# A nanobody against a Bacillales antibiotic biosynthesis monooxygenase

Target, an antibiotic biosynthesis monooxygenase from Bacillales (possibly a single domain): MIIIHAKMTIDSTKEAKFLEEMTSLLELSRAEEGNISYDLTKQTDRENEFIMLEIWKDVNAVTAHNTSAHFTAFAEKAKDYLTAPIQINLFEANKLK

Starting nanobody: QVQLAESGGGLVQAGGSLRLSCAASGRTGRWYTMGWFRQAPGKERDFVAGIFVIFGSTYYADSVKGRFTITRDNYKNTLYLQMDSLKPEDTAVYYCKGMLLDDDGRLLGLVWGQGTLVTVSS

The two are predicted to dock like this:
């Protein structure tokens, strides 16, 4: 099981458009066979920070996601919304409960 | 200033084989995932095969599974696509793509090659 935390620091003036465009990414990523969960979260104490919390079946599922049309389109547009590069942290894990 | 350059395309008869190469050059960074895509005339760019560089795990489109093999030489920093049992429907421009990270896991960008033409004659 693979867990990904992708931190996104956005231009706060573009938050509404960013969230609008995230709708397609969320829907299509959740439809991938190897996706367990795919959740966009916002920091409660930092106005411009979002974290995508992702759980994938295995590394093959992550490979499929990273090469998907919907992820590729998002990543190429990301510079229009982001004020810093996406920070990706990846964990191999077993669910205990 | 990272670049990807494909080579190995050409004309081949159905049932034949080709090996594509994608040489990476430029400044430092780590490839997170890399892959091959193709675009047939009048079609959208389609996924062919991908590799998760750190783990070496691979993923294939159903249309090429069992016929194509993606590999990577970490020493040469080169991605390969071995294409066996080629069919006329495999005719396309083939593109190499990579996701580039820095040492801290920051996404530096997506890098595309310029493409190499594969033509499979019947």
């Amino acid at each position: 099981m693979i867990i990904i935390h992708a931190k996104m620091t956005i231009d706060s003036t573009k938050e509404a458009k960013f969230l609008e465009e995230m709708t397609s990414l969320l829907e299509l990523s959740r439809a991938e066979e190897g996706n367990i969960s795919y959740d966009l979260t916002k920091q409660t104490d930092r106005e411009n920070e979002f974290i995508m919390l992702e759980i994938w079946k295995d590394v093959n599922a992550v490979t499929a996601h990273n090469t998907s049309a919907h992820f590729t389109a998002f990543a190429e547009k990301a510079k229009d919304y982001l004020t810093a590069p996406i920070q990706i942290n990846l964990f191999e894990a077993n669910k205990l409960k | 200033q990272v670049q990807l350059a494909e080579s190995g395309g050409g004309l081949v008869q159905a049932g034949g084989s080709l090996r594509l190469s994608c040489a990476a050059s430029g400044r430092t960074g780590r490839w997170y995932t890399m892959g091959w895509f193709r675009q047939a005339p009048g079609k959208e760019r389609d996924f062919v095969a991908g590799i998760f560089v750190i783990f070496g795990s691979t993923y294939y489109a159903d249309s090429v599974k069992g016929r194509f093999t993606i590999t990577r030489d970490n020493y040469k920093n080169t991605l390969y696509l071995q294409m066996d049992s080629l069919k006329p429907e495999d005719t396309a421009v083939y593109y190499c793509k990579g996701m580039l990270l820095d040492d801290d896991g920051r996404l530096l960008g997506l890098v595309w090659g310029q493409g190499t033409l594969v033509t499979v004659s019947s």

The site combines a helical face, from target V59 to E76, with a loop and strand running from target P85 to L90. The nanobody's CDR1 and CDR2 reach both parts, and its framework F37 and F47 cover target T67. CDR3 pairs with the strand backbone and continues across the helical face.

Every structure here is predicted, and every outcome is inferred from those models without any measurement. Numbering is sequential along each chain and follows no antibody scheme. Each mutant is built on and compared with the template, the best design so far.

## The CDR3 strand pairing and its surroundings

The first mutant, Y to M at position 59 with M to N at position 99, ranks lower. In the template, binder Y59 lies against target T63 and A64, and binder M99 against target N66 and F71. Both mutations may weaken nonpolar packing, but the mutant cannot be placed reliably, so its contacts are unknown.

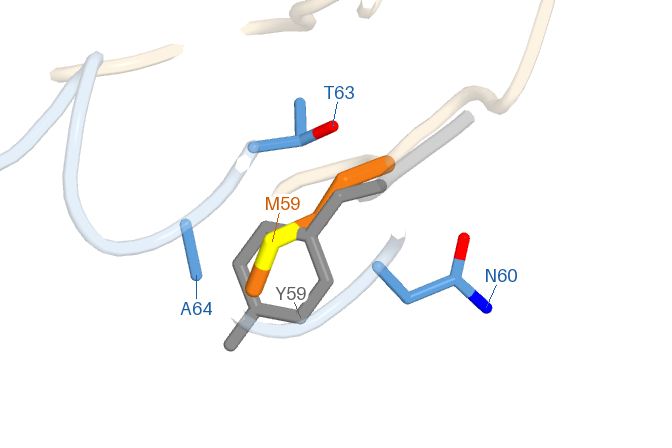
Y to M at position 59, with the old side chain gray, the new one orange, and target N60, T63 and A64 blue. Here and below, any dashes link polar atoms that lie close in one sampled model; the description keeps to bonds found in a majority of the models.

G to R at position 50 with L to F at position 107 is predicted to be severely damaging. Binder G50 just grazes target T63 and T67, while binder L107 holds target I86 through packing and a backbone hydrogen bond. Either larger residue could crowd the interface, though there is no dependable model to check.

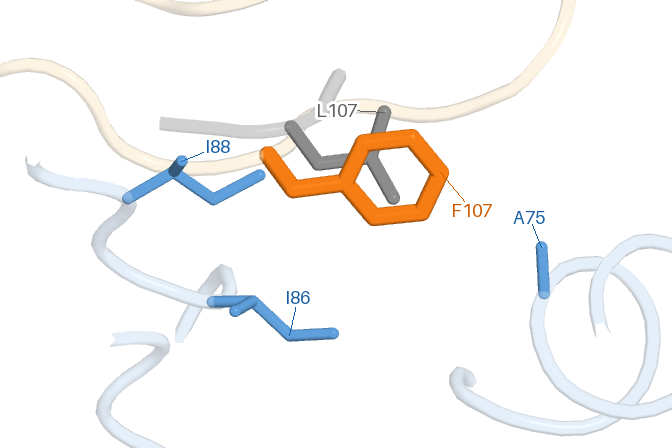
L to F at position 107, beside target A75, I86 and I88.

Combining D to E at position 104 with R to Y at position 106 lowers the ranking. The backbone of binder D104 bonds to target Q87, and binder R106 rests on target P85. How the replacements sit is uncertain.

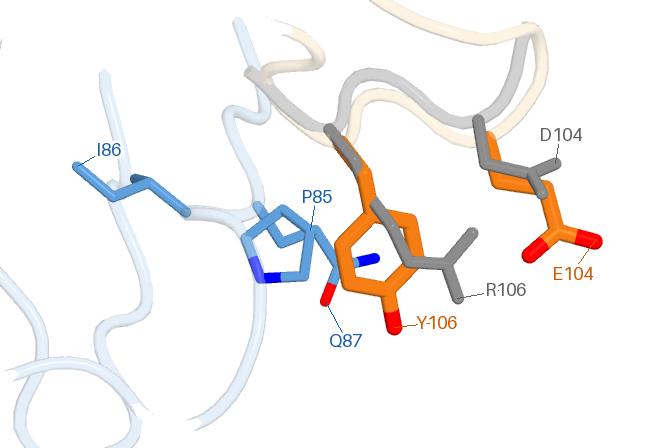
D to E at position 104 and R to Y at position 106, near target P85, I86 and Q87.

Alone, R to Y at position 106 also ranks lower and leaves the docking unresolved. Tyrosine is therefore enough to harm this template, perhaps because a rigid ring adapts to target P85 less easily than arginine does in this setting.

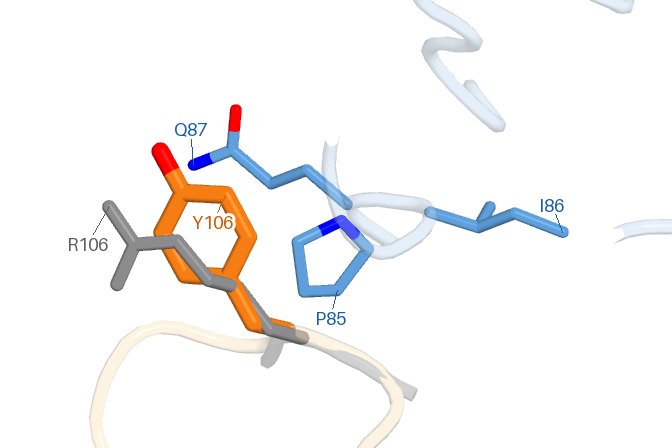
R to Y at position 106, with target P85, I86 and Q87.

T to V at position 33 with R to Y at position 106 is predicted to be damaging. Binder T33 touches target N66, and valine has nearly the same shape. No reliable complex emerges, and the valine evidently does not rescue the tyrosine.

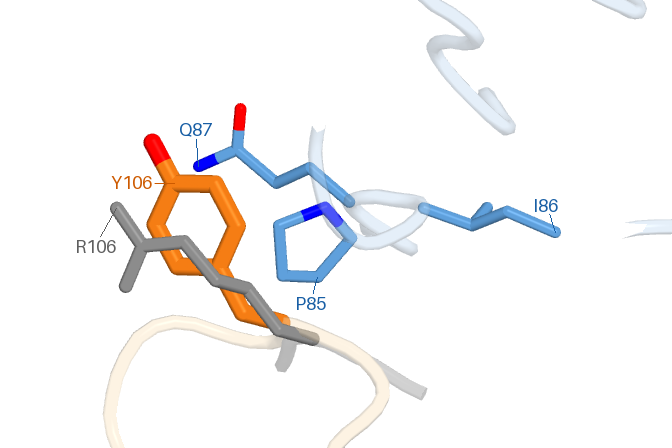
Target P85, I86 and Q87 around R to Y at position 106.

F to V at position 55 with R to S at position 106 ranks lower. Binder F55 bridges target V59 and L90. Shorter side chains could lose that bridge and the contact with target P85, but the placement is too doubtful to tell.

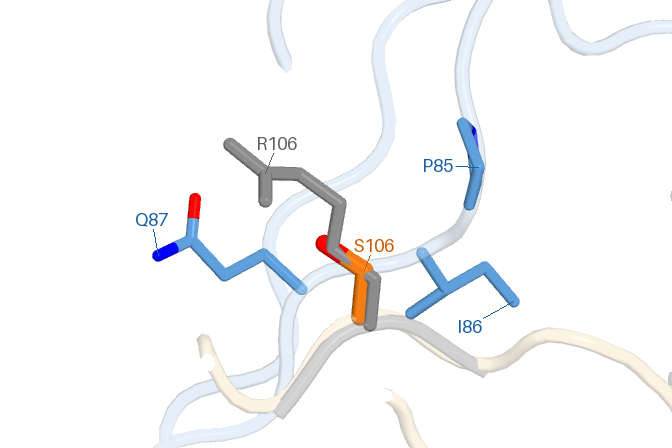
R to S at position 106, next to target P85, I86 and Q87.

L to V at position 107 is predicted to be damaging by itself. No trustworthy pose remains. Valine, shorter and branched near the backbone, may reach target I86 less well than leucine.

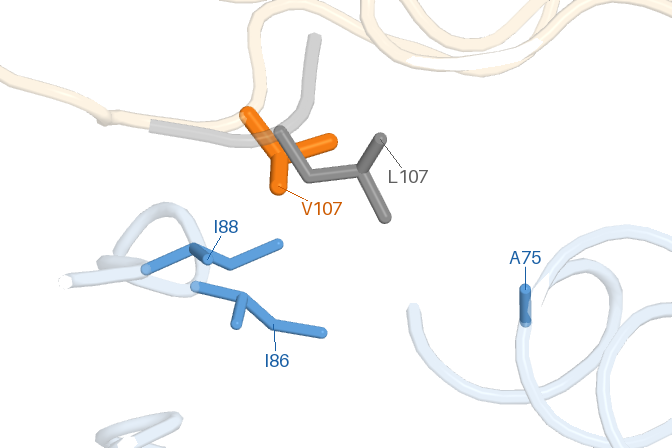
L to V at position 107, with target A75, I86 and I88.

With Y to F at position 32 and G to E at position 109, the mutant ranks far lower. Binder Y32 leans on target L90, while binder G109 has no lasting target contact. The lost hydroxyl or a stiffer, more acidic CDR3 could be responsible, and the uncertain docking cannot separate them.

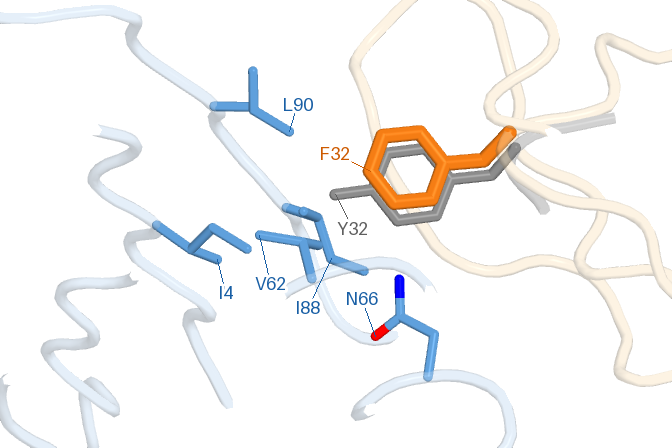
Y to F at position 32, among target I4, V62, N66, I88 and L90.

T to V at position 33 with G to N at position 105 is predicted to be advantageous and becomes the template. Binder V33 still touches target N66, and binder N105 keeps the backbone pairing with target I88. Binder K97 loses its bond to the backbone of target N66, so the contacts do not explain the gain. Replacing glycine might steady the loop.

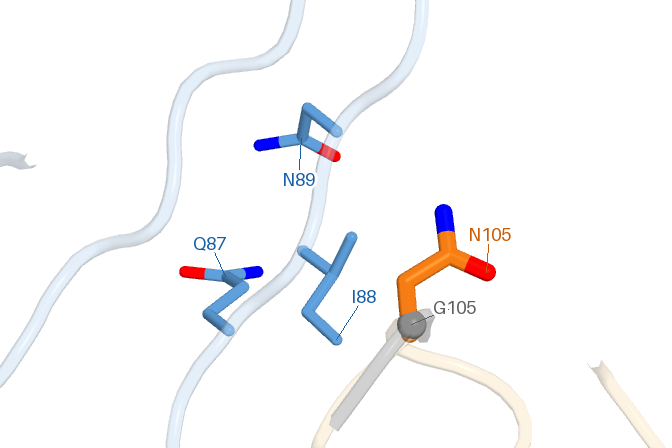
G to N at position 105, along target Q87, I88 and N89.

I to L at position 51 with D to T at position 104 ranks far lower. Binder I51 only brushes target T63, and binder D104 bonds to target Q87 through its backbone. Both mutations alter side-chain branching and might reshape their loops, but no credible complex shows this.

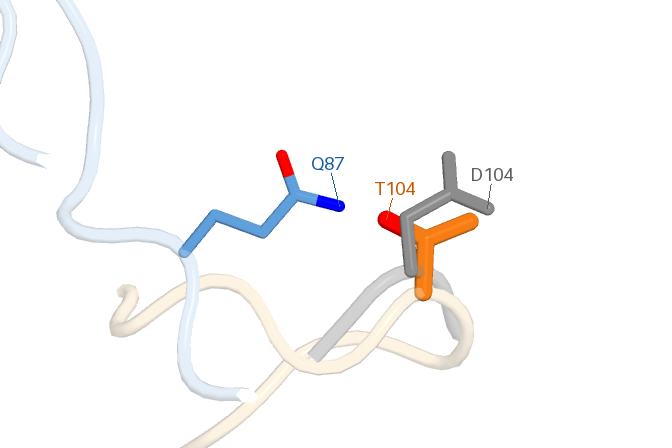
D to T at position 104, beside target Q87.

## CDR2 and CDR3 across the helices and strand

F to M at position 52 with R to Y at position 106 ranks higher, and both are carried forward. Binder residue 52 keeps target V62 and trades target L90 for T63, while binder Y106 covers target Q87 as well as P85. New hydrogen bonds join binder Y32 to target N66 and binder N105 to target N89. Since this tyrosine was harmful earlier, its effect appears to depend on context, possibly binder N105 or M52.

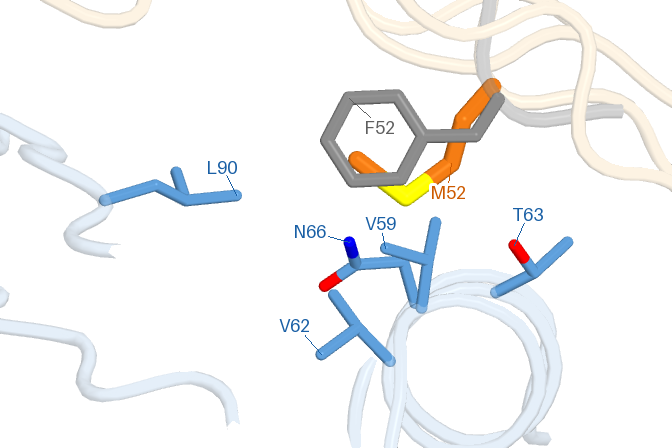
F to M at position 52, with target V59, V62, T63, N66 and L90.

I to E at position 54 is predicted to be advantageous and joins the template. Neither side chain contacts the target consistently, but binder F55 gains packing against target L90, and binder S57 and the T58 backbone engage target N60. Glutamate probably suits an exposed position better, letting CDR2 settle.

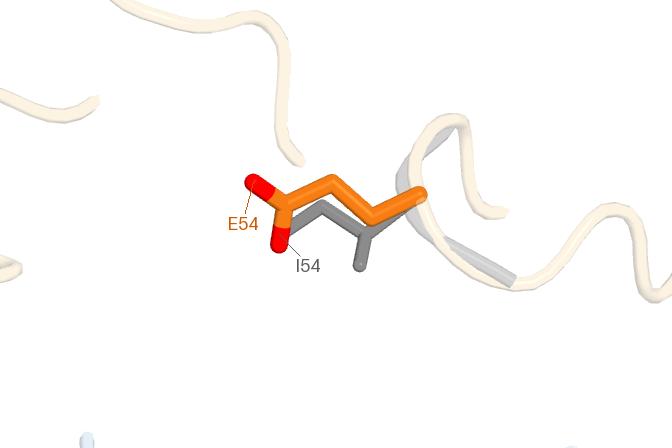
I to E at position 54, with no target residue close enough to draw.

M to N at position 99 with N to V at position 105 ranks far lower. Binder N99 only skims target F71, which methionine packed against. Binder V105 retains the backbone pairing but cannot make the side-chain bond to target N89. The bond from binder Y32 to target N66 and the new contacts with target N60 also go, and these losses seem to outweigh gains at binder K97 and L110.

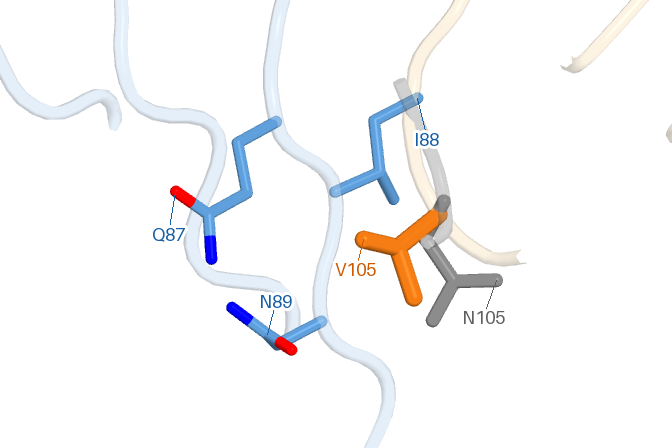
N to V at position 105, along target Q87, I88 and N89.

M to F at position 99 with Y to I at position 106 is predicted to be strongly damaging. Both residues keep their partners, and binder F99 reaches target A75 while binder L110 loses it. The ring may displace the leucine, but the contacts hardly explain so large a drop.

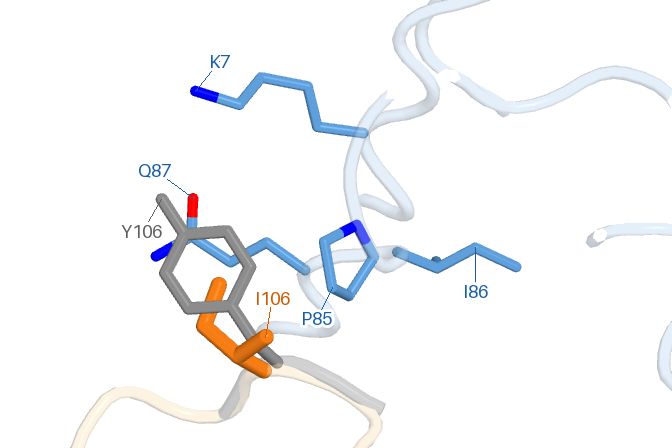
Y to I at position 106, near target K7, P85, I86 and Q87.

Pairing G to E at position 50 with Y to F at position 106 sends the ranking far lower. Binder E50 presses on target T63 and T67, and binder Y32 and V33 leave target N66, as though the added bulk props CDR1 away. Binder F106 keeps target Q87 but loses P85, which may contribute.

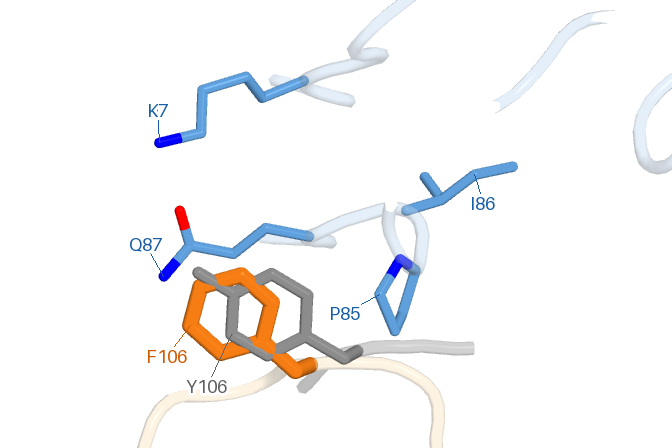
Y to F at position 106, near target K7, P85, I86 and Q87.

## The helical face from target V59 to E76

R to Y at position 30 with M to A at position 52 ranks higher and becomes the template. Binder residue 30 makes no steady contact before or after. Alanine gives up methionine's packing against target V62 and T63, while binder S57 shifts its hydrogen bonding from target T63 to N60 and binder M99 regains target N66. A small residue may let CDR2 seat differently, although neither mutation is tested alone.

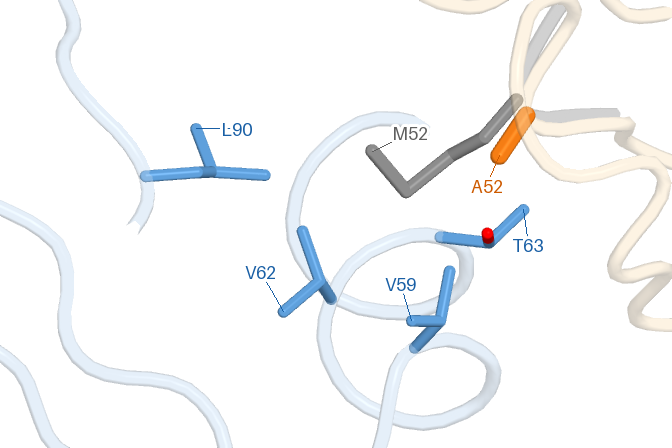
M to A at position 52, with target V59, V62, T63 and L90.

S to P at position 57 with L to F at position 110 is predicted to be severely damaging. Proline has neither a hydroxyl nor a backbone NH, and this position's bonds to target N60 disappear. Binder F110 covers target T72, A75 and E76 as leucine did, but binder W112 loses its bond to target E76, possibly through crowding.

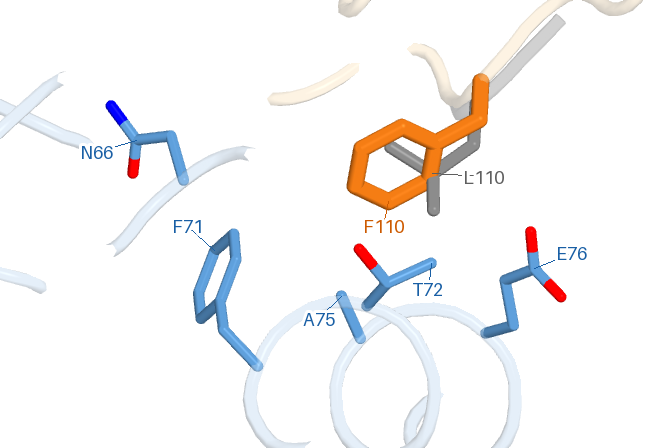
L to F at position 110, with target N66, F71, T72, A75 and E76.

Y to L at position 32 with A to V at position 52 ranks far lower. Binder L32 keeps target L90 but loses both packing and bonding to target N66. Binder V52 now leans on target V59, while binder F55 leaves it and binder S57 stops bonding to target N60, suggesting that valine shifts CDR2.

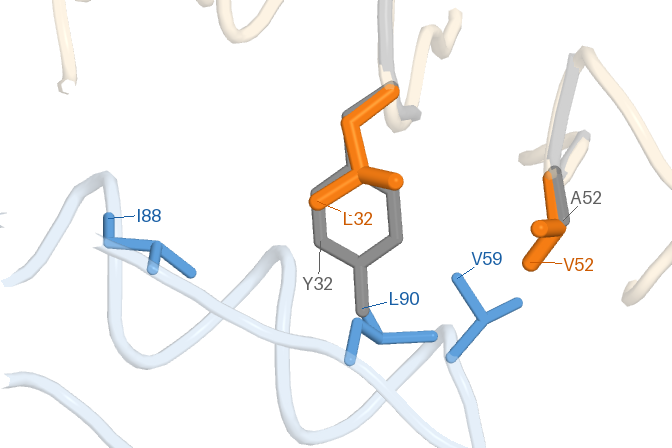
Y to L at position 32 and A to V at position 52, with the old binder laid onto the new pose near target V59, I88 and L90.

G to R at position 50 with A to E at position 52 is predicted to be highly damaging. Where the small residues scarcely met the target, binder R50 now bonds to target N60 and T63, and binder E52 lies against target V59 and T63. Yet binder Y32 and V33 again lose target N66, so the added contacts seem to cost more useful ones.

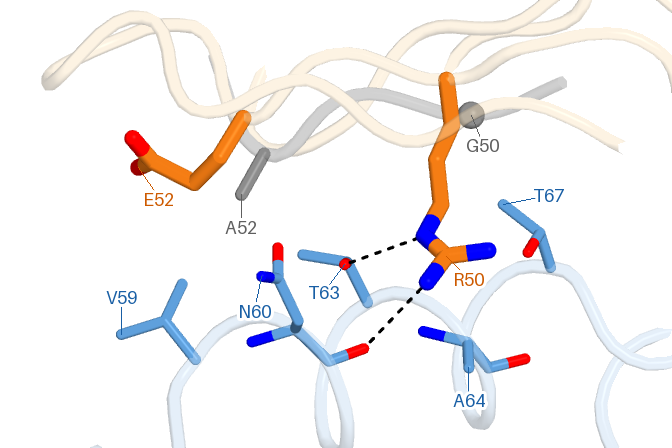
G to R at position 50 and A to E at position 52, with target V59, N60, T63, A64 and T67.

## The whole interface

The best design overall: QVQLAESGGGLVQAGGSLRLSCAASGRTGYWYVMGWFRQAPGKERDFVAGIAVEFGSTYYADSVKGRFTITRDNYKNTLYLQMDSLKPEDTAVYYCKGMLLDDDNYLLGLVWGQGTLVTVSS

It carries Y30, V33, A52, E54, N105 and Y106, ranks far higher than the start, and has a confidently predicted interface.

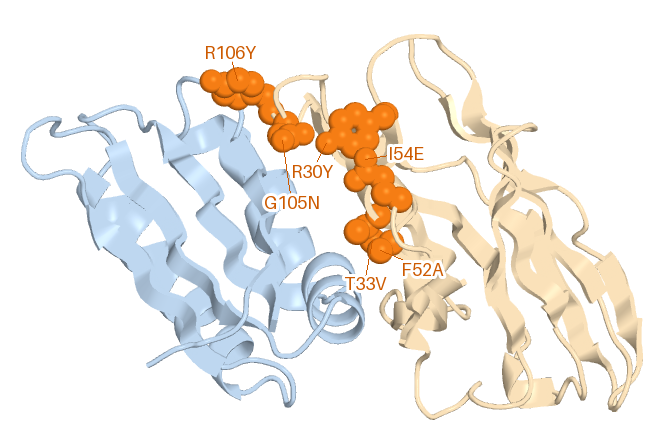
The final complex, with the target pale blue, the binder pale orange and side chains that differ from the start as orange spheres.

Along the target strand, the predictions favor backbone hydrogen bonds from binder D104, N105 and L107. Asparagine at 105 also bonds to target N89, and leucine is preferred to valine at 107. Tyrosine at 106 covers target P85 and Q87, but succeeds only alongside other mutations.

On the helical face, they favor binder Y32, which can both bond to target N66 and pack against L90, and binder S57 and the T58 backbone as polar partners for target N60. Hydrophobic packing comes from binder V33, F37, F47, F55, Y59, M99 and L110, while binder K97 and W112 bond to target T72 and E76.

The favored CDR2 has glycine at 50, alanine at 52 and glutamate at 54. Bulk at 50, proline at 57 and replacements for binder Y32, M99 or D104 are best avoided, although each is seen only in paired mutations. Above all, the predictions disfavor extra contacts that come at the price of CDR1's hold on target N66.